Student: A tyrosine on a helix of our target, a periplasmic protein, is ringed by side chains from an 85-residue minibinder.

The target sequence is: MKKLLIILALISRLIAEDSSDLDEIKEEDIPKILSIIKDGTKEHLPMMLDDYTTLVDIVSVNNAIEYRNRINSANEHVKTILKADKGTLIKTTFDNNKSYLCSDYETRSLLKKGAVFIYVFYDMNNAELFKFSIQEKDCQ

The starting binder is: MTEEEIENITKEQAFKYVFALHDVVKQAAMHNGFLENDYPEEYKELKQVRKELLPSDDPGKYVREMIAKAEKFMKKIREDYKARQ

Folding the sequences together gives this model.
């Protein structure tokens, strides 16, 4: 009963579509919301996002949720991109994620209340290739 | 998730599962450069499942609907990305 009431309250705040949606989600609720997302999503991992990128893990701490991805660095096309166009790959990935998170009603509501979305990308040997975060200040 | 697990799912578990499938779809669309507004009807369907689950006495029904809709949507995202190439 306690967990159901908490989930229903959070869902009511997230589903609200009126102009006061920021007032319905409290900053204190963010860790709980992110933890619920993390717990559920982790059970579906690994998940291929495209032909070269797999979401492999997810963690949450306080107001931050971190999506951990693996890029297939053994693929010859990917090797070429990482050698010659890594900066473009990072910028494109950052811009895609920023554009989505800033324009999506639900994720923008979380960002406005202090949520931080972190994205980490590893190669096939689990070495970090790049990492970035999106916060409300990035949605300017 | 087995059919038996779905038949016996609690509303709390169903909400977690339904939110998770929505998140997975968002991550795939986002990674491939699509916005929420690129799939207004598809996202509306996922949100409707979440909304209808709240008052339902049969949470397993909405888990099944969410699985079917999320799988169809993921396939469309992949097809649309390949079509851009």
């Amino acid at each position: 009963m306690k967990k159901l009431l908490i989930i229903l309250a959070l869902i009511s705040r997230l589903i609200a579509e009126d102009s006061s949606d920021l007032d319905e989600i409290k900053e204190e609720d963010i860790p709980k919301i992110l933890s619920i997302i993390k717990d559920g999503t982790k059970e579906h991992l690994p998940m291929m996002l495209d032909d070269y990128t797999t979401l492999v893990d997810i963690v949450s701490v306080n107001n931050a949720i971190e999506y951990r991805n693996r890029i297939n660095s053994a693929n010859e096309h990917v090797k070429t991109i990482l050698k010659a166009d890594k900066g473009t790959l990072i910028k494109t990935t950052f811009d895609n994620n920023k554009s989505y998170l800033c324009s999506d009603y639900e994720t923008r509501s979380l960002l406005k209340k202090g949520a931080v979305f972190i994205y980490v990308f590893y190669d096939m040997n689990n070495a970090e290739l790049f990492k970035f975060s999106i916060q409300e200040k990035d949605c300017q | 998730m087995t059919e038996e697990e779905i038949e016996n799912i609690t509303k709390e578990q169903a909400f977690k599962y339904v939110f998770a499938l929505h998140d997975v779809v968002k991550q795939a669309a986002m990674h491939n450069g699509f916005l929420e507004n690129d799939y207004p009807e598809e996202y509306k369907e996922l949100k409707q499942v979440r909304k209808e689950l709240l008052p339902s006495d049969d949470p397993g029904k909405y888990v099944r609907e969410m699985i079917a809709k999320a799988e169809k949507f993921m396939k469309k995202i992949r097809e649309d990305y390949k079509a851009r190439q």

How are its variants compared?

Tutor: The structures, and every verdict on whether binding rises, falls or holds, are computed rather than measured. Your tyrosine is target Tyr100, and the binder's second helix supplies most of the interface. Each step mutates the current lead, the best design so far.

Student: Does p.Glu36Pro strengthen binding to the target?

Tutor: Yes, it is predicted to. In a binder loop, Glu36 rests against target Tyr100 and Asp104, putting like charges close together. Proline keeps both contacts and adds target Ser103, although binder His31 loses a backbone hydrogen bond to target Asn96. Relief of the repulsion plausibly explains the gain. This variant becomes the current lead.

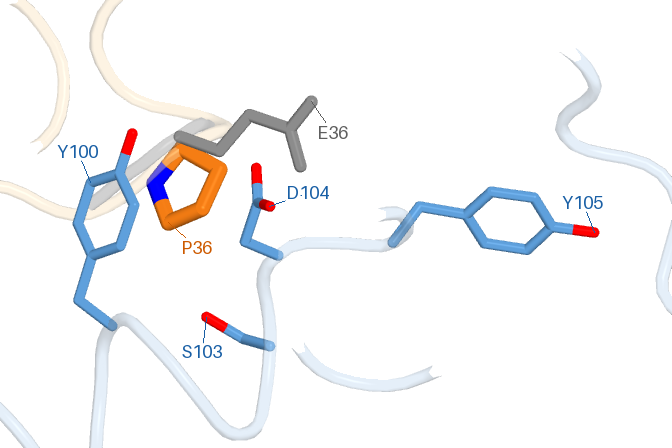
The p.Glu36Pro site with target Tyr100, Ser103 and Asp104, showing the old side chain in gray, the new in orange and target residues in blue. Dashes in these pictures mark polar contacts in a single prediction; only those that persist from model to model count as bonds in the text.

Student: What's the likely effect of p.Gln27Leu?

Tutor: Likely a loss in binding, so Gln27 stays. On helix 2, leucine meets target Tyr67 as glutamine does, but binder Asp23 stops packing against that tyrosine. A polar amide may suit the surroundings of the tyrosine's hydroxyl better.

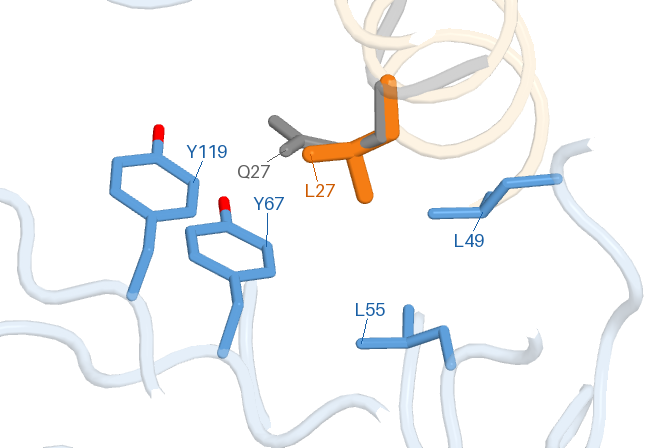
Mutation p.Gln27Leu beside target Leu55, Tyr67 and Tyr119.

Student: Explain what p.Gln27Met does to binding.

Tutor: It impairs predicted binding and is dropped. Methionine keeps target Tyr67 and adds Leu49 and Leu55, with further contacts appearing elsewhere. Extra packing doesn't explain a loss, but both nonpolar replacements fare worse, suggesting that glutamine's polarity matters.

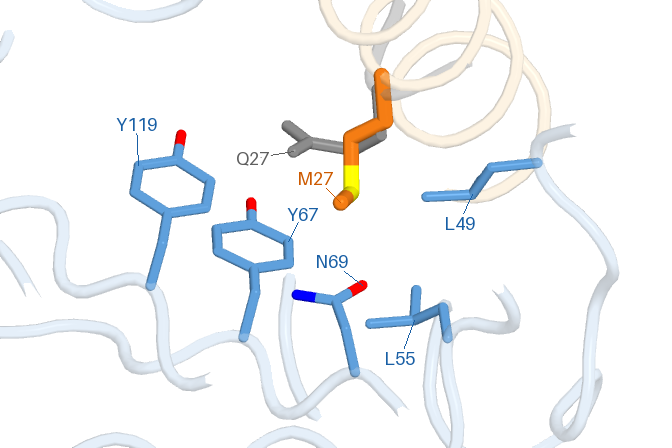
Mutation p.Gln27Met among target Leu49, Leu55 and Tyr67.

Student: Rank p.His31Asn against the current lead: which binds more strongly?

Tutor: Neither; they look equivalent in the predictions, and His31 stays. At this helix 2 position, asparagine still touches target Leu49 and Thr53 and hydrogen-bonds to Asp50. It gives up histidine's bond to Thr53 and packing against Asp50, so a smaller polar group seems sufficient.

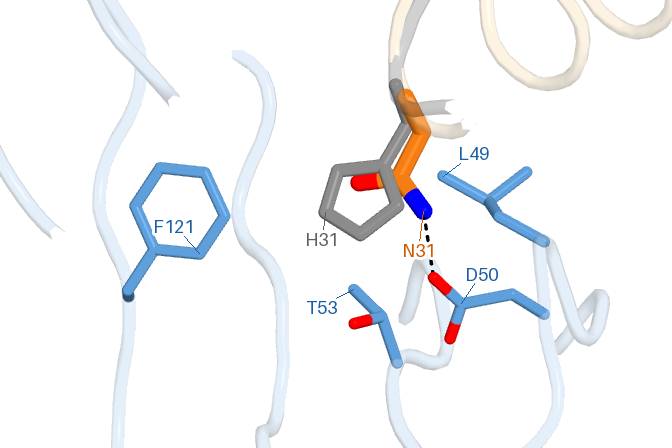
Mutation p.His31Asn with target Leu49, Asp50 and Thr53.

Student: Describe how the p.Tyr17Trp variant binds compared with the current lead.

Tutor: It is expected to bind about as well, so the lead stands. Either ring on helix 2 lies against target His44, and the larger one finds no additional partner.

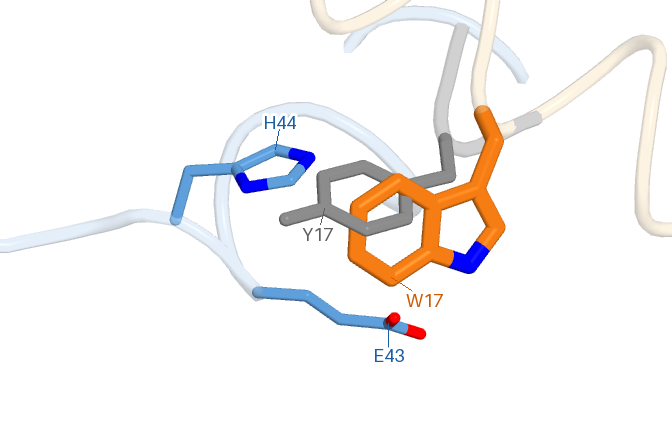
Mutation p.Tyr17Trp near target Glu43 and His44.

Student: Is binding lost with p.Met30Tyr?

Tutor: Yes, predicted binding declines sharply, and Met30 stays. From helix 2, methionine nestles among target Asn97, Tyr100, Leu101 and Tyr119. Tyrosine keeps the others but misses Tyr119, perhaps because a rigid ring cannot follow the path of a flexible chain.

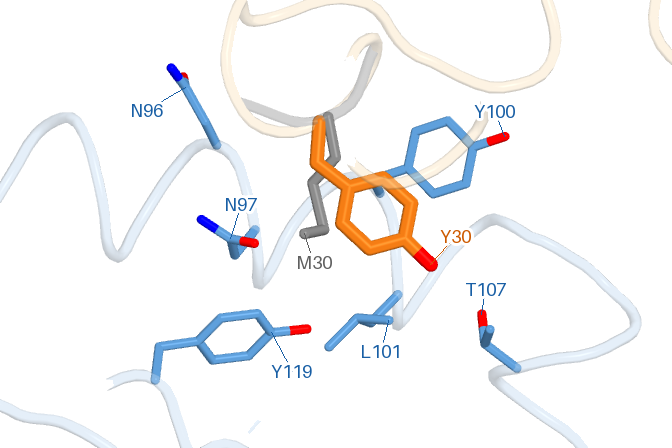
Mutation p.Met30Tyr among target Asn97, Tyr100, Leu101 and Tyr119.

Student: Does p.Asn32Tyr strengthen binding?

Tutor: No, modelled binding gets weaker, so Asn32 remains on helix 2. Both residues hydrogen-bond to the backbone of target Leu49, and tyrosine also leans on Asp50. These contacts don't account for the loss.

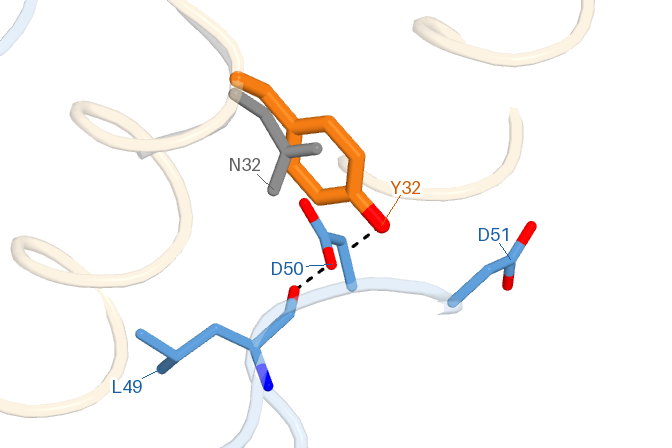
Mutation p.Asn32Tyr beside target Leu49, Asp50 and Asp51.

Student: What's the likely effect of p.Leu54Ala?

Tutor: Likely no real change, and it isn't carried forward. Leucine on helix 3 touches target Leu8, whereas alanine touches Arg13. Binder Phe19 picks up contact with Leu8, which may compensate.

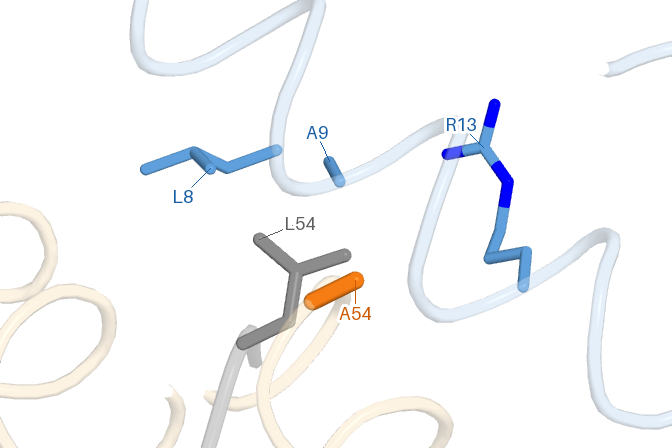
Mutation p.Leu54Ala near target Leu8, Ala9 and Arg13.

Student: Explain what p.Ala28Leu does to binding.

Tutor: It enhances predicted binding. Alanine on helix 2 only grazes Leu49 on a target strand, while leucine reaches far enough to pack against it, probably burying more hydrophobic surface. Nearby, binder Val24 gains target His44, and binder Gln27 gains target Leu55. Binder His31 recovers its backbone bond to target Asn96 but loses its bond to Thr53, and binder Asp23 loses its packing against target Tyr67. Leu28 joins Pro36 in the current lead.

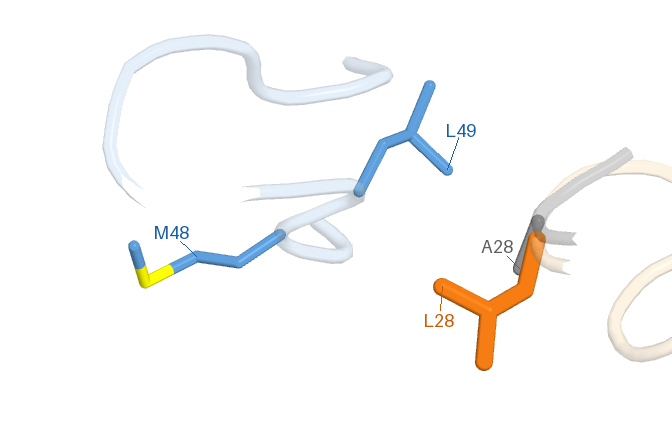
Mutation p.Ala28Leu with target Met48 and Leu49.

Student: Which binds more strongly, p.Lys26Met or the current lead?

Tutor: The lead is predicted to, and it stays. Lys26 on helix 2 lies along target Tyr100 and forms salt bridges with Asp104 and Glu106. Methionine keeps Tyr100 and adds Thr107, but has no charge to offer that acidic pair, which is the probable cost. Binder Met30 also loses touch with target Tyr119.

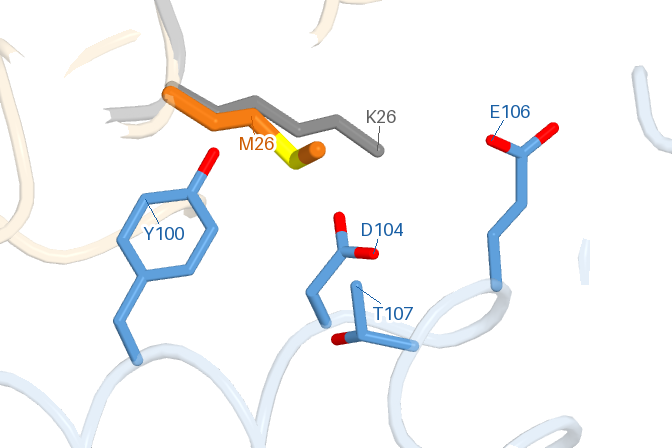
Mutation p.Lys26Met among target Tyr100, Asp104, Glu106 and Thr107.

Student: Describe how p.Leu35Met compares with the current lead.

Tutor: It is modelled to bind much as the lead does, so Leu35 stays. This loop residue touches target Ser99, and methionine extends to Tyr100 as well. Binder His31 loses its backbone bond to target Asn96, possibly offsetting that addition.

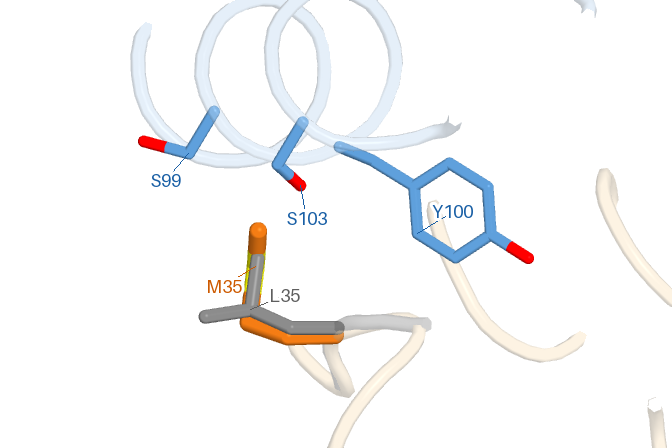
Mutation p.Leu35Met beside target Ser99, Tyr100 and Ser103.

Student: Is binding lost with p.Leu54Phe?

Tutor: No, predicted binding is preserved, and the lead is unchanged. In this lead, Leu54 merely brushes target Ser12, while phenylalanine settles against Ala9. With alanine also neutral, this position seems to contribute little.

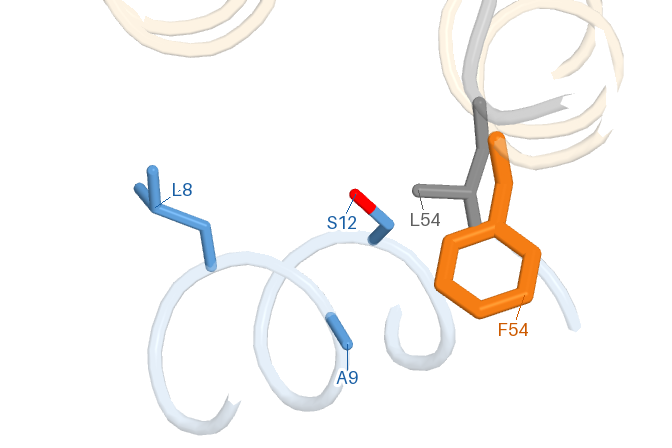
Mutation p.Leu54Phe near target Leu8, Ala9 and Ser12.

Student: Does p.Arg50Leu strengthen binding?

Tutor: No, computed binding stays about the same, and Arg50 is retained. From helix 3, arginine forms a salt bridge with target Glu106, hydrogen-bonds to the Leu14 backbone and touches Ile15. Leucine makes no lasting target contact, so the contacts leave the tie unexplained. In general, an exposed salt bridge can be worth little because water competes for both charges.

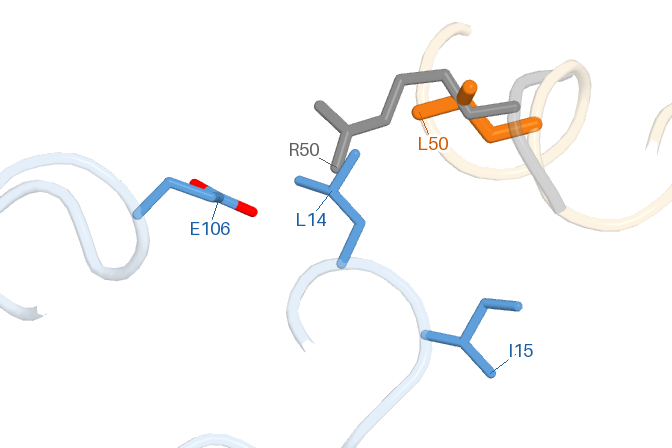
Mutation p.Arg50Leu with target Leu14, Ile15 and Glu106.

Student: What's the likely effect of p.Leu21Met?

Tutor: Likely no real change, so Leu21 stays. Both side chains reach from helix 2 to target His44, apparently offering its ring a similar nonpolar surface.

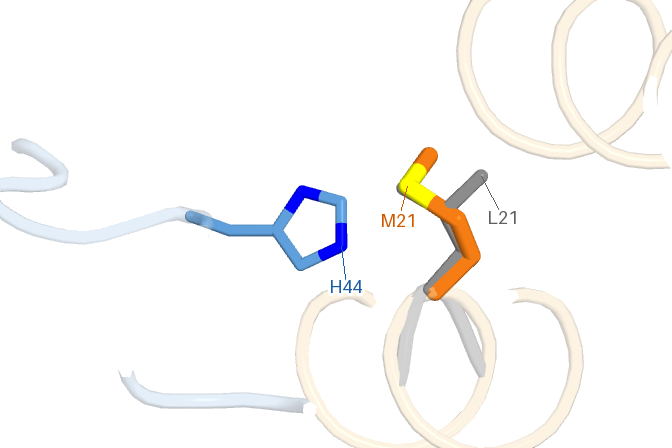
Mutation p.Leu21Met beside target His44.

Student: Explain what p.Met30Val does to binding.

Tutor: It severely impairs predicted binding and is set aside. Valine keeps target Asn97 and Tyr100 but loses Leu101 and Tyr119, and binder His31 loses its backbone bond to target Asn96. This short, branched side chain probably leaves the pocket partly empty.

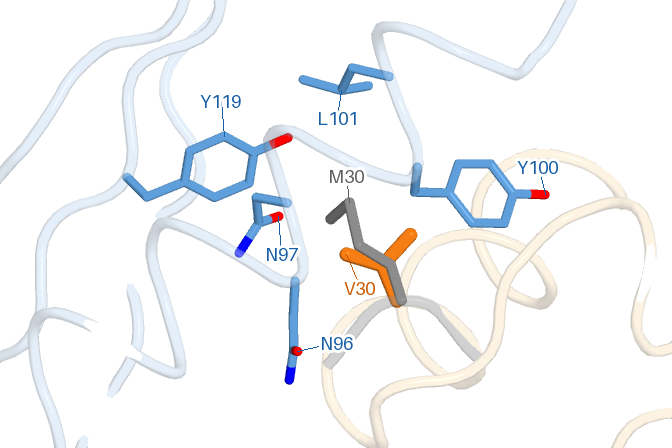
Mutation p.Met30Val with target Asn97, Tyr100, Leu101 and Tyr119.

Student: Rank p.Met30Trp against the current lead.

Tutor: The lead is predicted to bind far more strongly and keeps its place. Tryptophan touches target Asn96, Asn97 and Tyr100 but misses Leu101 and Tyr119, and the binder sits differently on the target. The ring seems too bulky for the space methionine occupies.

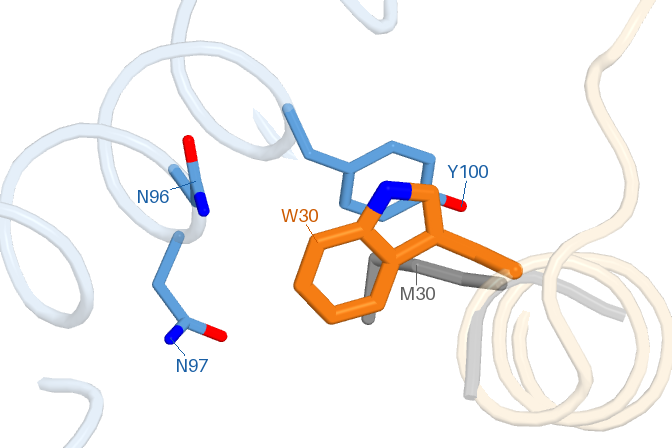
Mutation p.Met30Trp near target Asn96, Asn97 and Tyr100, with the old binder laid onto the new pose.

Student: How does the p.Phe15Tyr variant bind compared with the current lead?

Tutor: About equally in the predictions, so Phe15 stays. Phenylalanine on helix 2 covers target Leu8, Ile11 and Ile15, a hydrophobic helix face. The more polar tyrosine keeps only Leu8, and the contacts don't show why that carries no clear penalty.

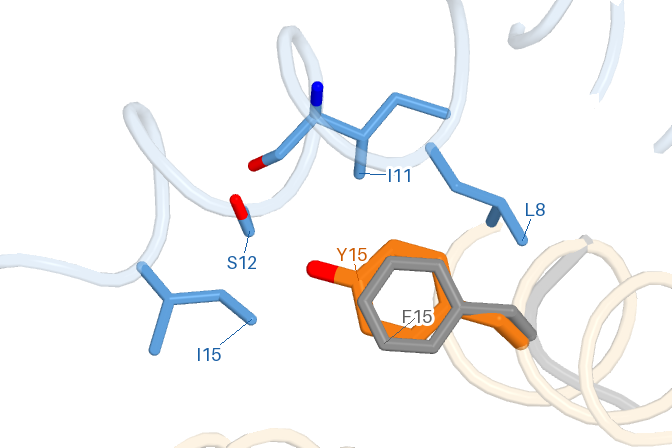
Mutation p.Phe15Tyr beside target Leu8, Ile11 and Ile15.

Student: Is binding lost with p.Met30Gln?

Tutor: No, it is expected to be preserved, though without a gain Met30 stays. Glutamine still packs against target Asn97, Tyr100 and Leu101, and it hydrogen-bonds to Asn97 and Tyr119. Binder Tyr81 also gains contact with target Asp50, and binder Lys82 a salt bridge with target Asp51. Glutamine resembles methionine in length and flexibility, and both reach Tyr119 where tyrosine, valine and tryptophan do not. That suggests shape matters more here than polarity.

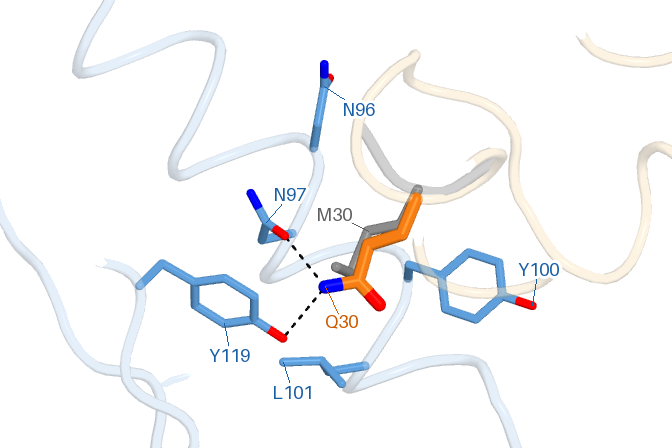
Mutation p.Met30Gln among target Asn97, Tyr100, Leu101 and Tyr119.

Student: Which design ranks best overall?

Tutor: The one carrying p.Glu36Pro and p.Ala28Leu, which is predicted to bind far better than the start and has a confidently modelled interface.

Its sequence is: MTEEEIENITKEQAFKYVFALHDVVKQLAMHNGFLPNDYPEEYKELKQVRKELLPSDDPGKYVREMIAKAEKFMKKIREDYKARQ

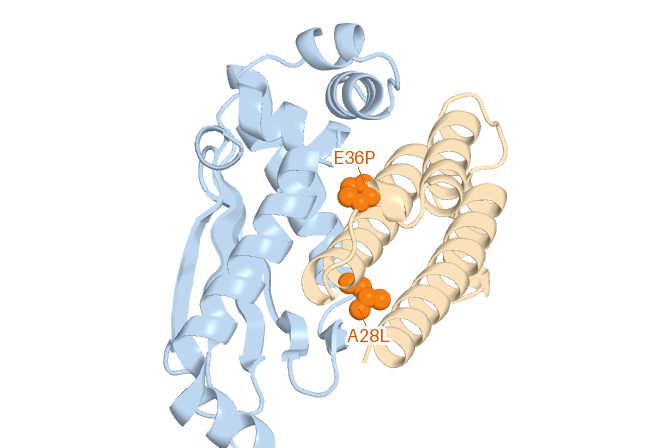
The whole final complex, with the target pale blue, the binder pale orange, and binder Leu28 and Pro36 as orange spheres.

Student: What does this target want from a binder?

Tutor: The predictions favor a helix with a slender, flexible side chain at binder position 30, methionine or glutamine, reaching past target Tyr100 to Tyr119. They favor a positive charge at 26 facing target Asp104 and Glu106, a polar glutamine at 27, asparagine at 32, and a hydrophobic leucine at 28 against target Leu49. At 36, uncharged proline is preferred to an acid beside target Asp104.

Binder Asp23 hydrogen-bonds to target Thr41 and Tyr67, but no mutation tests its importance. Binder positions 15, 17, 21, 31, 35, 50 and 54 tolerate the replacements tried, with no predicted gain. The predictions argue against leucine or methionine at 27, tyrosine at 32, removing the charge at 26 and, above all, a bulky ring or a short, branched side chain at 30.